# A helical minibinder against a bacterial GAF domain

The surface that this binder covers on a bacterial GAF domain-containing protein is assembled from helices, a strand and the loops around them. It combines a hydrophobic patch with exposed backbone groups, glutamines and several acidic side chains.

Target sequence: MELLIKQLEELISPNEWFVTNLSNASALMMDVIDDISWVGFYVMRAGELVLGPFQGKVACTHIKVGKGACGVCVQGDQTILIEDVSTFPGYIACDAEAKSEIVVPLHDEEGKVIAVLDVDSNSLARFGDQEQELFEALGKVLEKSLWSEKVDA

Starting binder, 90 residues: SEEEEKARLVEKFKEAIVELDKLIKELEEKAKKSKKHAELYDLNYEAYKFAKKNAQRAIERAGARSAEWLRRELASAERFIAKLRRAIAQ

Predicted complex (target, then binder):
């Protein structure tokens, strides 16, 4: 857990384009974390989430605030943990094989949600307390890459 | 002490749950009289359900979590409560 956070801190650079940092972050997380099928980011642009860097299958390109796990994460400014996607009526199924999901908000320096980190698994209940703590910590490291960019530009 | 801080934080999560329930009900009542508030209710209802669930989990898991984690979770709940208040005021 703490080793991955340190690896990520060493991998990303505040002087790099956020796409570079988040692309490598997605690759690292996919490589190191067992039993996940998709990991990546959606970035706020013009009032909605737009697909950013990721690893995994082809995904939805645009998500409205308040809709799906990612949109609910933005609206609520809170981690969304879904043990079984079939029990979430508003679920947006970009990948029909996904069974569980965690979505973590990423913030600007003023505390506004500017992106989400989204992770899917093909296993039920893949994400619990330890994974929530891990992904929230990774999110705090990763959101810094977005602070030098105008994400709604 | 950390134990005393965690106890205070748990009480604040209980208060947040009560406030979330109160605010969503108030927004629902306004939604009956206003198309704008109906849209705001639809926008916030799922987020409210998750905010409540997350606060309940924080209470249940406080013994196993750091006070710092609990403070961050509470801050998130309070930011969403503020969002609900603003939605009601529109």
């Amino acid at each position: 857990m703490e080793l991955l956070i340190k690896q990520l801190e060493e991998l990303i650079s505040p002087n790099e384009w956020f796409v570079t940092n988040l692309s490598n972050a997605s690759a690292l997380m996919m490589d190191v974390i067992d039993d996940i099928s998709w990991v990546g980011f959606y970035v706020m642009r013009a009032g909605e989430l737009v697909l950013g860097p990721f690893q995994g299958k082809v995904a939805c390109t645009h998500i409205k605030v308040g809709k799906g796990a990612c949109g609910v994460c933005v609206q609520g400014d809170q981690t969304i943990l879904i043990e079984d996607v079939s029990t979430f009526p508003g679920y947006i199924a970009c990948d029909a094989e996904a069974k569980s999901e965690i979505v973590v908000p990423l913030h600007d320096e003023e505390g506004k949600v500017i992106a989400v980190l989204d992770v899917d698994s093909n296993s039920l209940a893949r994400f619990g307390d330890q994974e929530q703590e891990l992904f929230e910590a990774l999110g705090k490291v990763l959101e810094k890459s977005l602070w030098s960019e105008k994400v709604d530009a | 002490s950390e134990e005393e801080e965690k106890a205070r934080l748990v009480e604040k999560f209980k208060e947040a749950i009560v406030e979330l329930d109160k605010l969503i009900k108030e927004l629902e009542e306004k939604a009956k009289k206003s198309k704008k508030h109906a849209e705001l209710y639809d926008l916030n209802y799922e987020a409210y359900k998750f905010a409540k669930k997350n606060a309940q989990r924080a209470i249940e898991r406080a013994g196993a979590r750091s006070a710092e984690w609990l403070r961050r979770e509470l801050a998130s709940a309070e930011r969403f409560i503020a969002k609900l208040r603003r939605a009601i005021a529109q």

The target's Val72, Ile80, Ile82 and Phe88 form the patch. The binder's second helix lies across it and reaches toward target Asp129, while the third helix meets target Gln75, Gly76 and Asp77. All structures and outcomes here are computed predictions, not experimental observations. Each design makes one change to the current lead, the best binder so far, and is compared with it.

## Arg57Tyr

Changing Arg57 to tyrosine in the binder's second helix gives a design that ranks far worse than the start. A salt bridge to target Asp129 becomes a hydrogen bond, and binder Phe50 loses touch with target Ile82. A rigid, neutral ring may fit poorly at this acidic edge.

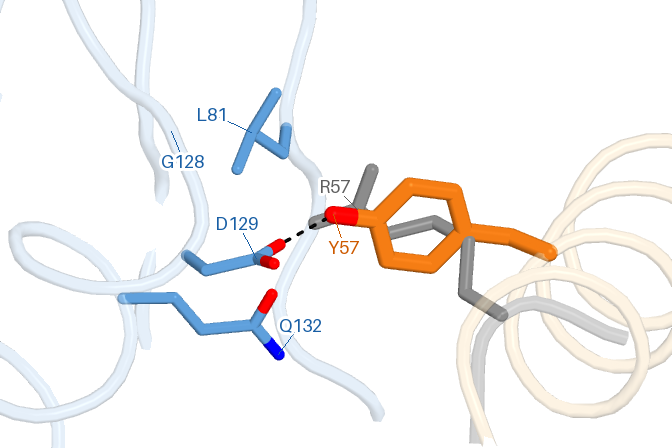
Arg57Tyr, with the old side chain in gray, the new in orange, and target Leu81, Gly128, Asp129 and Gln132 in blue. In every panel, a dashed line is a polar contact in that particular model; some don't hold up in repeat predictions, and the text doesn't count them.

## Ala51Ser

Ala51Ser, also in the second helix, is predicted to be helpful and becomes the current lead. Alanine made a backbone hydrogen bond to target Gln78; serine bonds to the same residue and brings a hydroxyl suited to its amide. New contacts elsewhere may contribute: binder Arg65 pairs with target Glu133, and binder Ser76 settles against Gln78.

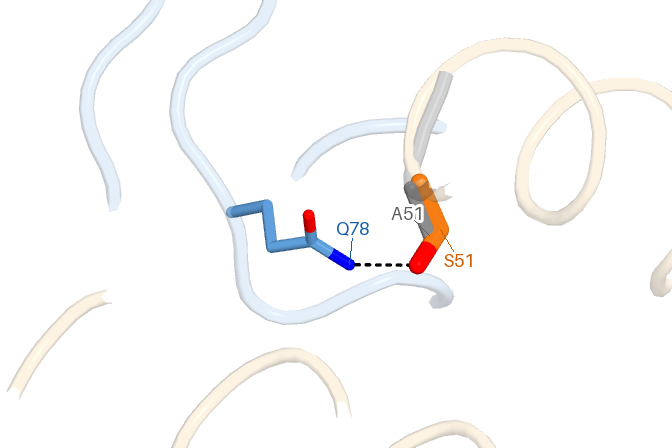
Ala51Ser beside target Gln78.

## Phe50Met

Phe50Met is expected to reduce affinity. In the current lead, this second-helix ring rests on target Ile80, Ile82 and Phe88. Methionine trades Ile82 for Val72, while binder Glu46 leaves the patch and Arg65 loses its new salt bridge. A flat ring probably seats the helix better than a flexible chain.

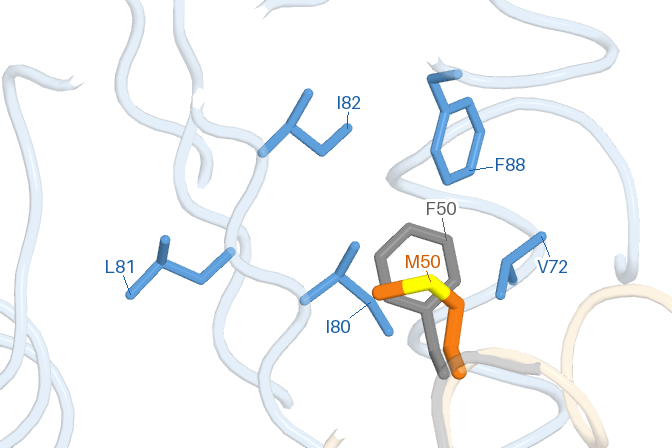
Phe50Met among target Val72, Ile80, Leu81, Ile82 and Phe88.

## Ser76Ile

With Ser76Ile in the third helix, the design ranks worse. Isoleucine still touches target Gln78 but cannot make serine's hydrogen bond to the backbone of target Asp77. Binder Ser51 also loses its bond to Gln78, and binder Arg79 its salt bridge to Asp77, suggesting that the branched side chain crowds its neighbors.

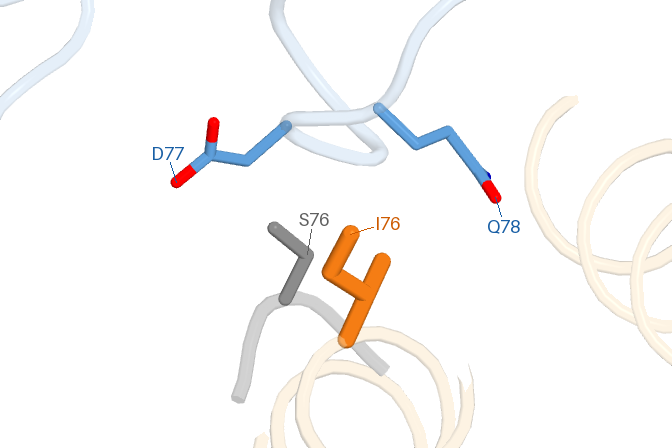
Ser76Ile next to target Asp77 and Gln78.

## Arg57Thr

Arg57Thr makes the binder less likely to bind, by the model. Arginine pairs with target Asp129 and hydrogen-bonds to target Gln132, whereas threonine, apparently too short, only grazes Asp129. Along the helix, binder Asp42, Glu46 and Phe50 lose contact with target Lys67, Phe88 and Ile82, respectively.

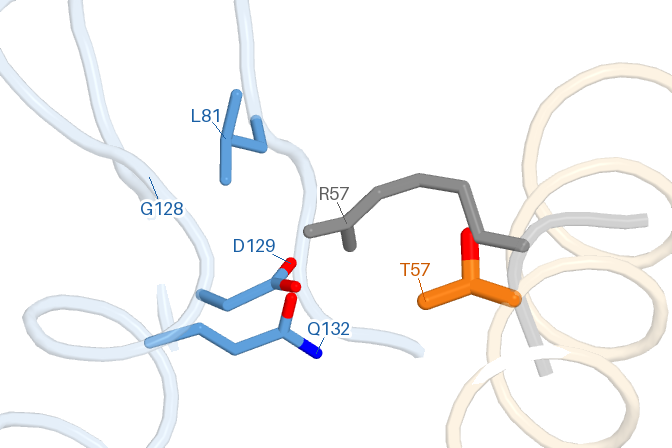
Arg57Thr with target Leu81, Gly128, Asp129 and Gln132.

## Ser76Ala

Ser76Ala is expected to enhance affinity and joins Ala51Ser in the current lead. Alanine stays against target Gln78 and gives up the hydrogen bond to the target's Asp77 backbone. Elsewhere, binder Asp42 gains a backbone hydrogen bond to target Lys67, and some packing is lost. Since isoleucine also lacks the Asp77 bond, small size seems to matter more here than hydrogen bonding.

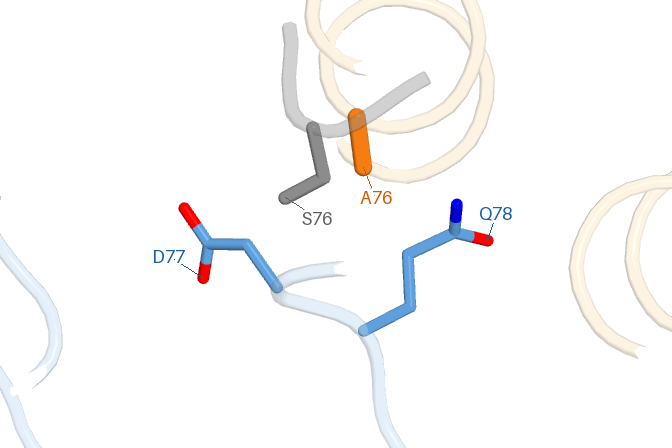
Ser76Ala next to target Asp77 and Gln78.

## Arg79Lys

In the third helix, Arg79Lys is predicted to be harmless but brings no gain, so arginine stays. Lysine preserves the salt bridge to target Asp77 and adds a hydrogen bond to the backbone of target Gly111. Either positive side chain appears to serve.

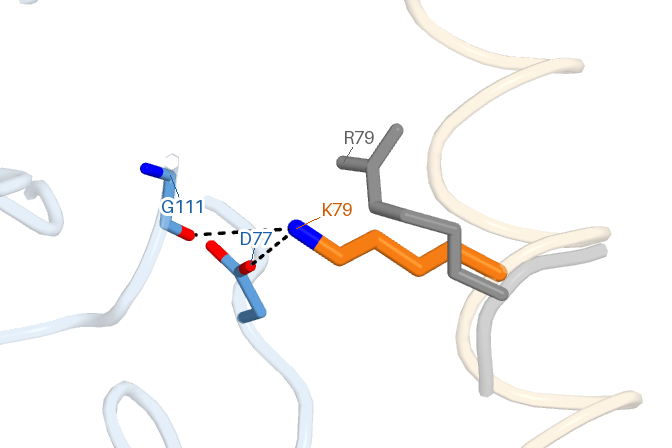
Arg79Lys with target Asp77 and Gly111.

## Lys83Met

One turn farther along, Lys83Met ranks worse. Lysine donates a hydrogen bond to the backbone of target Gln75, while methionine merely lies against that residue. The two have similar reach, so the loss probably reflects the missing charged amino group.

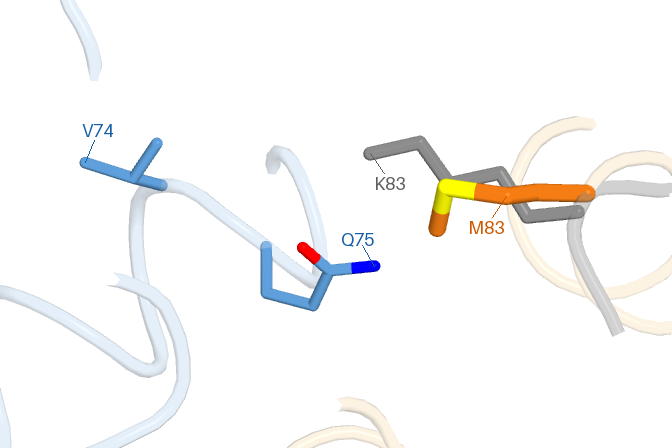
Lys83Met near target Val74 and Gln75.

## Arg57Leu

Arg57Leu is predicted to be very harmful. The links to target Asp129 and Gln132 disappear, and leucine finds no lasting partner. Binder Ser51 and Asn54 lose their hydrogen bonds to target Gln78, and binder Glu46 moves from target Val72 to Lys67 and Gly68. Such widespread differences suggest that the whole helix shifts.

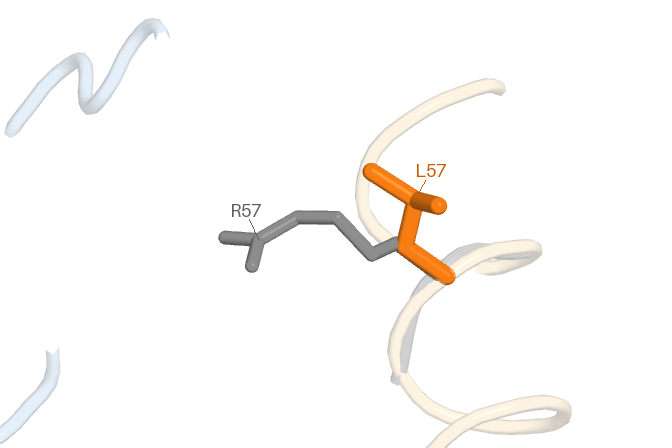
Arg57Leu, with the old binder laid onto the new pose and no target residue near enough to draw.

## Arg57Gln

Arg57Gln ranks about level with the current lead and is not kept. Glutamine also gives up target Asp129 and Gln132, only brushing Glu83. However, binder Lys53 gains a hydrogen bond to the backbone of target Leu81, and binder Trp69 comes to rest on Asp129 and Gln132. These contacts may compensate for the missing salt bridge.

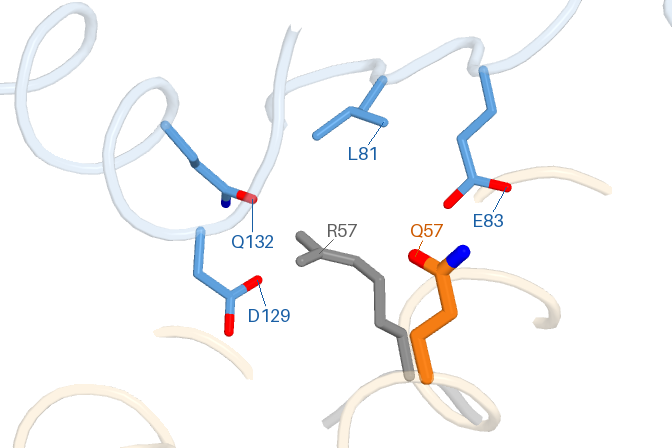
Arg57Gln with target Leu81, Glu83, Asp129 and Gln132.

## Asn54Ala

The model finds the Asn54Ala design less likely to bind. From the second helix, asparagine hydrogen-bonds to target Gln78 and the backbone of Thr79; alanine scarcely reaches Gln78. Binder Ser51 loses its bond to Gln78, binder Phe50 leaves target Ile82, and binder Glu46 again moves toward target Lys67. The amide likely helps hold the helix in register.

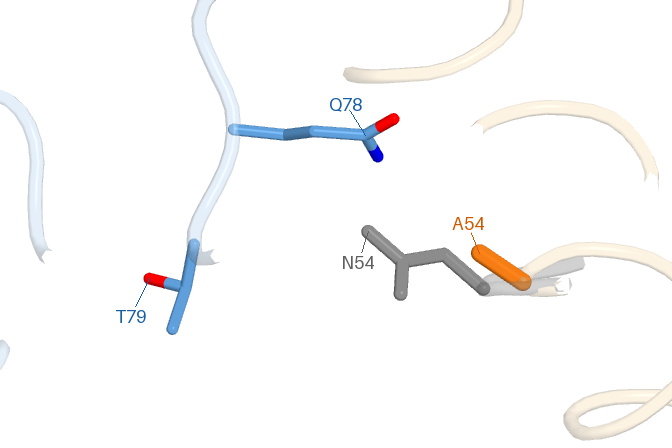
Asn54Ala facing target Gln78 and Thr79.

## Arg57Tyr with Ser51 and Ala76 in place

Repeated on the current lead, Arg57Tyr again ranks far worse. This time tyrosine keeps neither of arginine's links to target Asp129 and Gln132, and only skims Glu83. Binder Glu46, Phe50 and Ser51 are disturbed just as with Asn54Ala, which points to a similar slip of the helix.

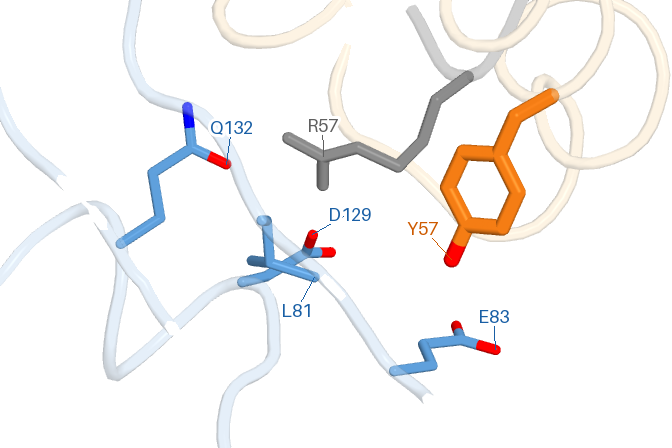
Arg57Tyr with target Leu81, Glu83, Asp129 and Gln132.

## Glu46Tyr

Glu46Tyr ranks better and is carried into the current lead. At this second-helix position, glutamate touches only target Val72, whereas tyrosine spreads over Val72, Phe88 and Gly90. An aromatic ring plausibly suits this nonpolar surface better than a carboxylate, enough to outweigh the lost backbone hydrogen bond between binder Asp42 and target Lys67.

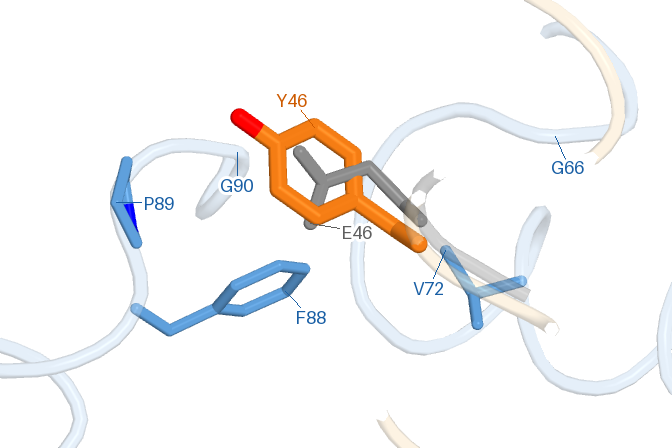
Glu46Tyr among target Gly66, Val72, Phe88, Pro89 and Gly90.

## Arg79Tyr

Arg79Tyr is expected to reduce affinity sharply. The ring leans on target Asp77 but cannot replace arginine's salt bridge. Together with the tolerance for lysine, this suggests that the aspartate needs a positive partner.

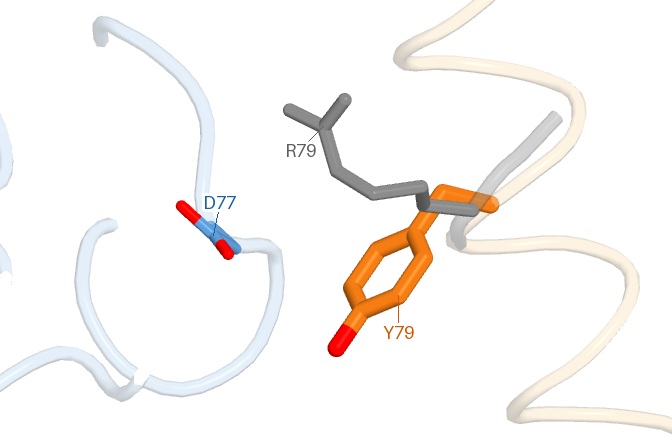
Arg79Tyr beside target Asp77.

## Ser51Ala

The reversal Ser51Ala is predicted to make little difference, and serine is retained. The hydrogen bond to target Gln78 dwindles to a faint contact. Serine's earlier advantage may depend on the surrounding sequence, although the contacts do not explain why.

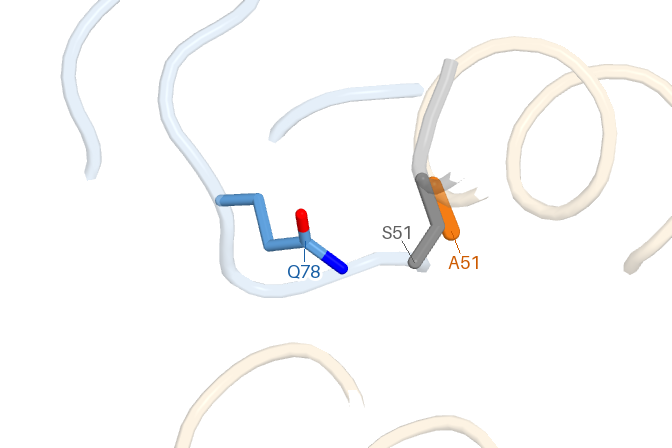
Ser51Ala beside target Gln78.

## Arg65His

Arg65His, in a binder loop, leaves the ranking about where it was and is not adopted. Arginine lies against target Asp129 and Glu133, forming a salt bridge with the latter. Histidine touches and hydrogen-bonds to Asp129, while binder Asn54 loses its bond to target Gln78. The loop seems to accept either polar arrangement.

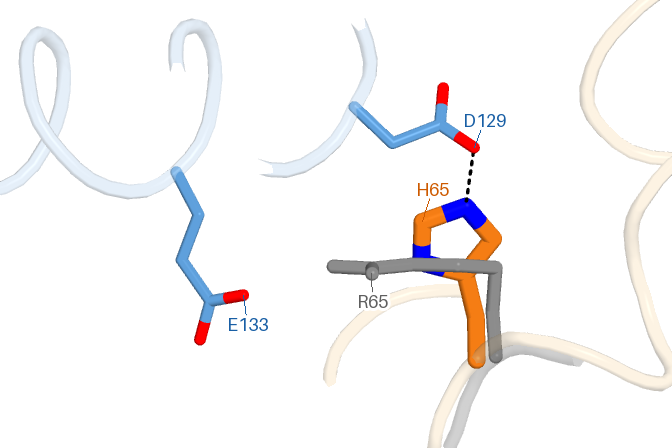
Arg65His with target Asp129 and Glu133.

## Leu43Ile

By the model, Leu43Ile leaves the binder about as likely to bind, so leucine remains. Both side chains reach from the second helix to target Val65 and Gln75, and the position of the branch appears unimportant.

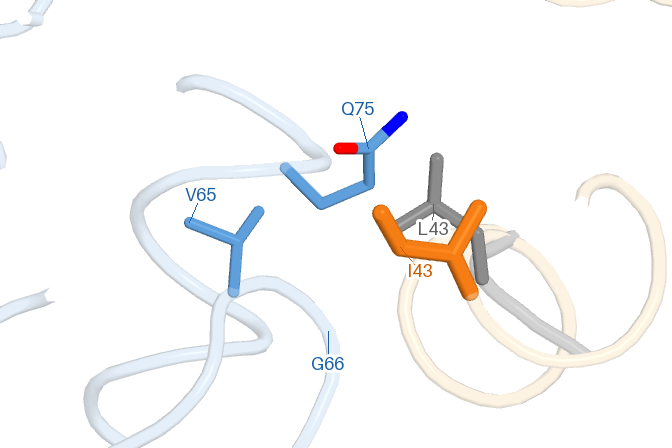
Leu43Ile near target Val65, Gly66 and Gln75.

## The best design: Glu46Tyr + Ala51Ser + Ser76Ala

The binder carrying Glu46Tyr + Ala51Ser + Ser76Ala ranks far better than the start, and its interface is predicted with confidence.

Final binder: SEEEEKARLVEKFKEAIVELDKLIKELEEKAKKSKKHAELYDLNYYAYKFSKKNAQRAIERAGARSAEWLRRELAAAERFIAKLRRAIAQ

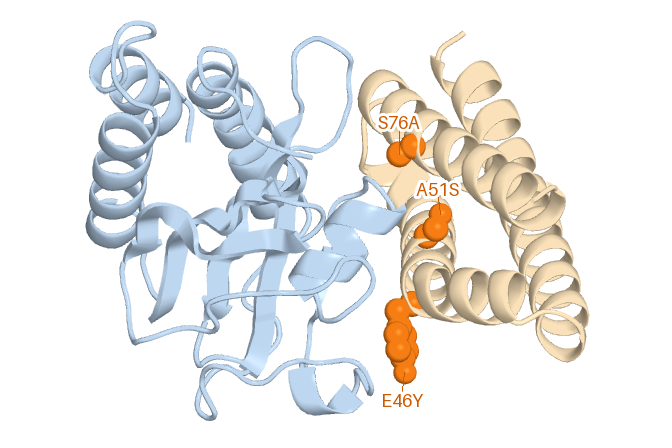
The whole final complex, with the target in pale blue, the binder in pale orange and the changed side chains as orange spheres.

## What this target wants from a binder

The predictions favor aromatic rings at binder positions 46 and 50, which together cover target Val72, Ile80, Ile82, Phe88 and Gly90. Beside them, they favor asparagine at binder position 54, bonding to target Gln78 and the Thr79 backbone. Position 76 does best with a small alanine, while position 51 accepts serine or alanine once the other changes are present.

Around this core, the favored binder side chains are long and polar: arginine or lysine at 79 for target Asp77, and lysine at 83 for the target's Gln75 backbone. At binder position 57, arginine pairs with target Asp129, though glutamine does about as well with a different set of contacts. Binder positions 43 and 65 tolerate the one alternative tried at each.

The predictions argue against tyrosine, leucine or threonine at 57, branched bulk at 76, trimming the amide at 54, removing the ring at 50, and uncharged replacements at 79 or 83. They reward an added aromatic ring on the hydrophobic patch and penalize it heavily where it displaces an arginine facing a target aspartate.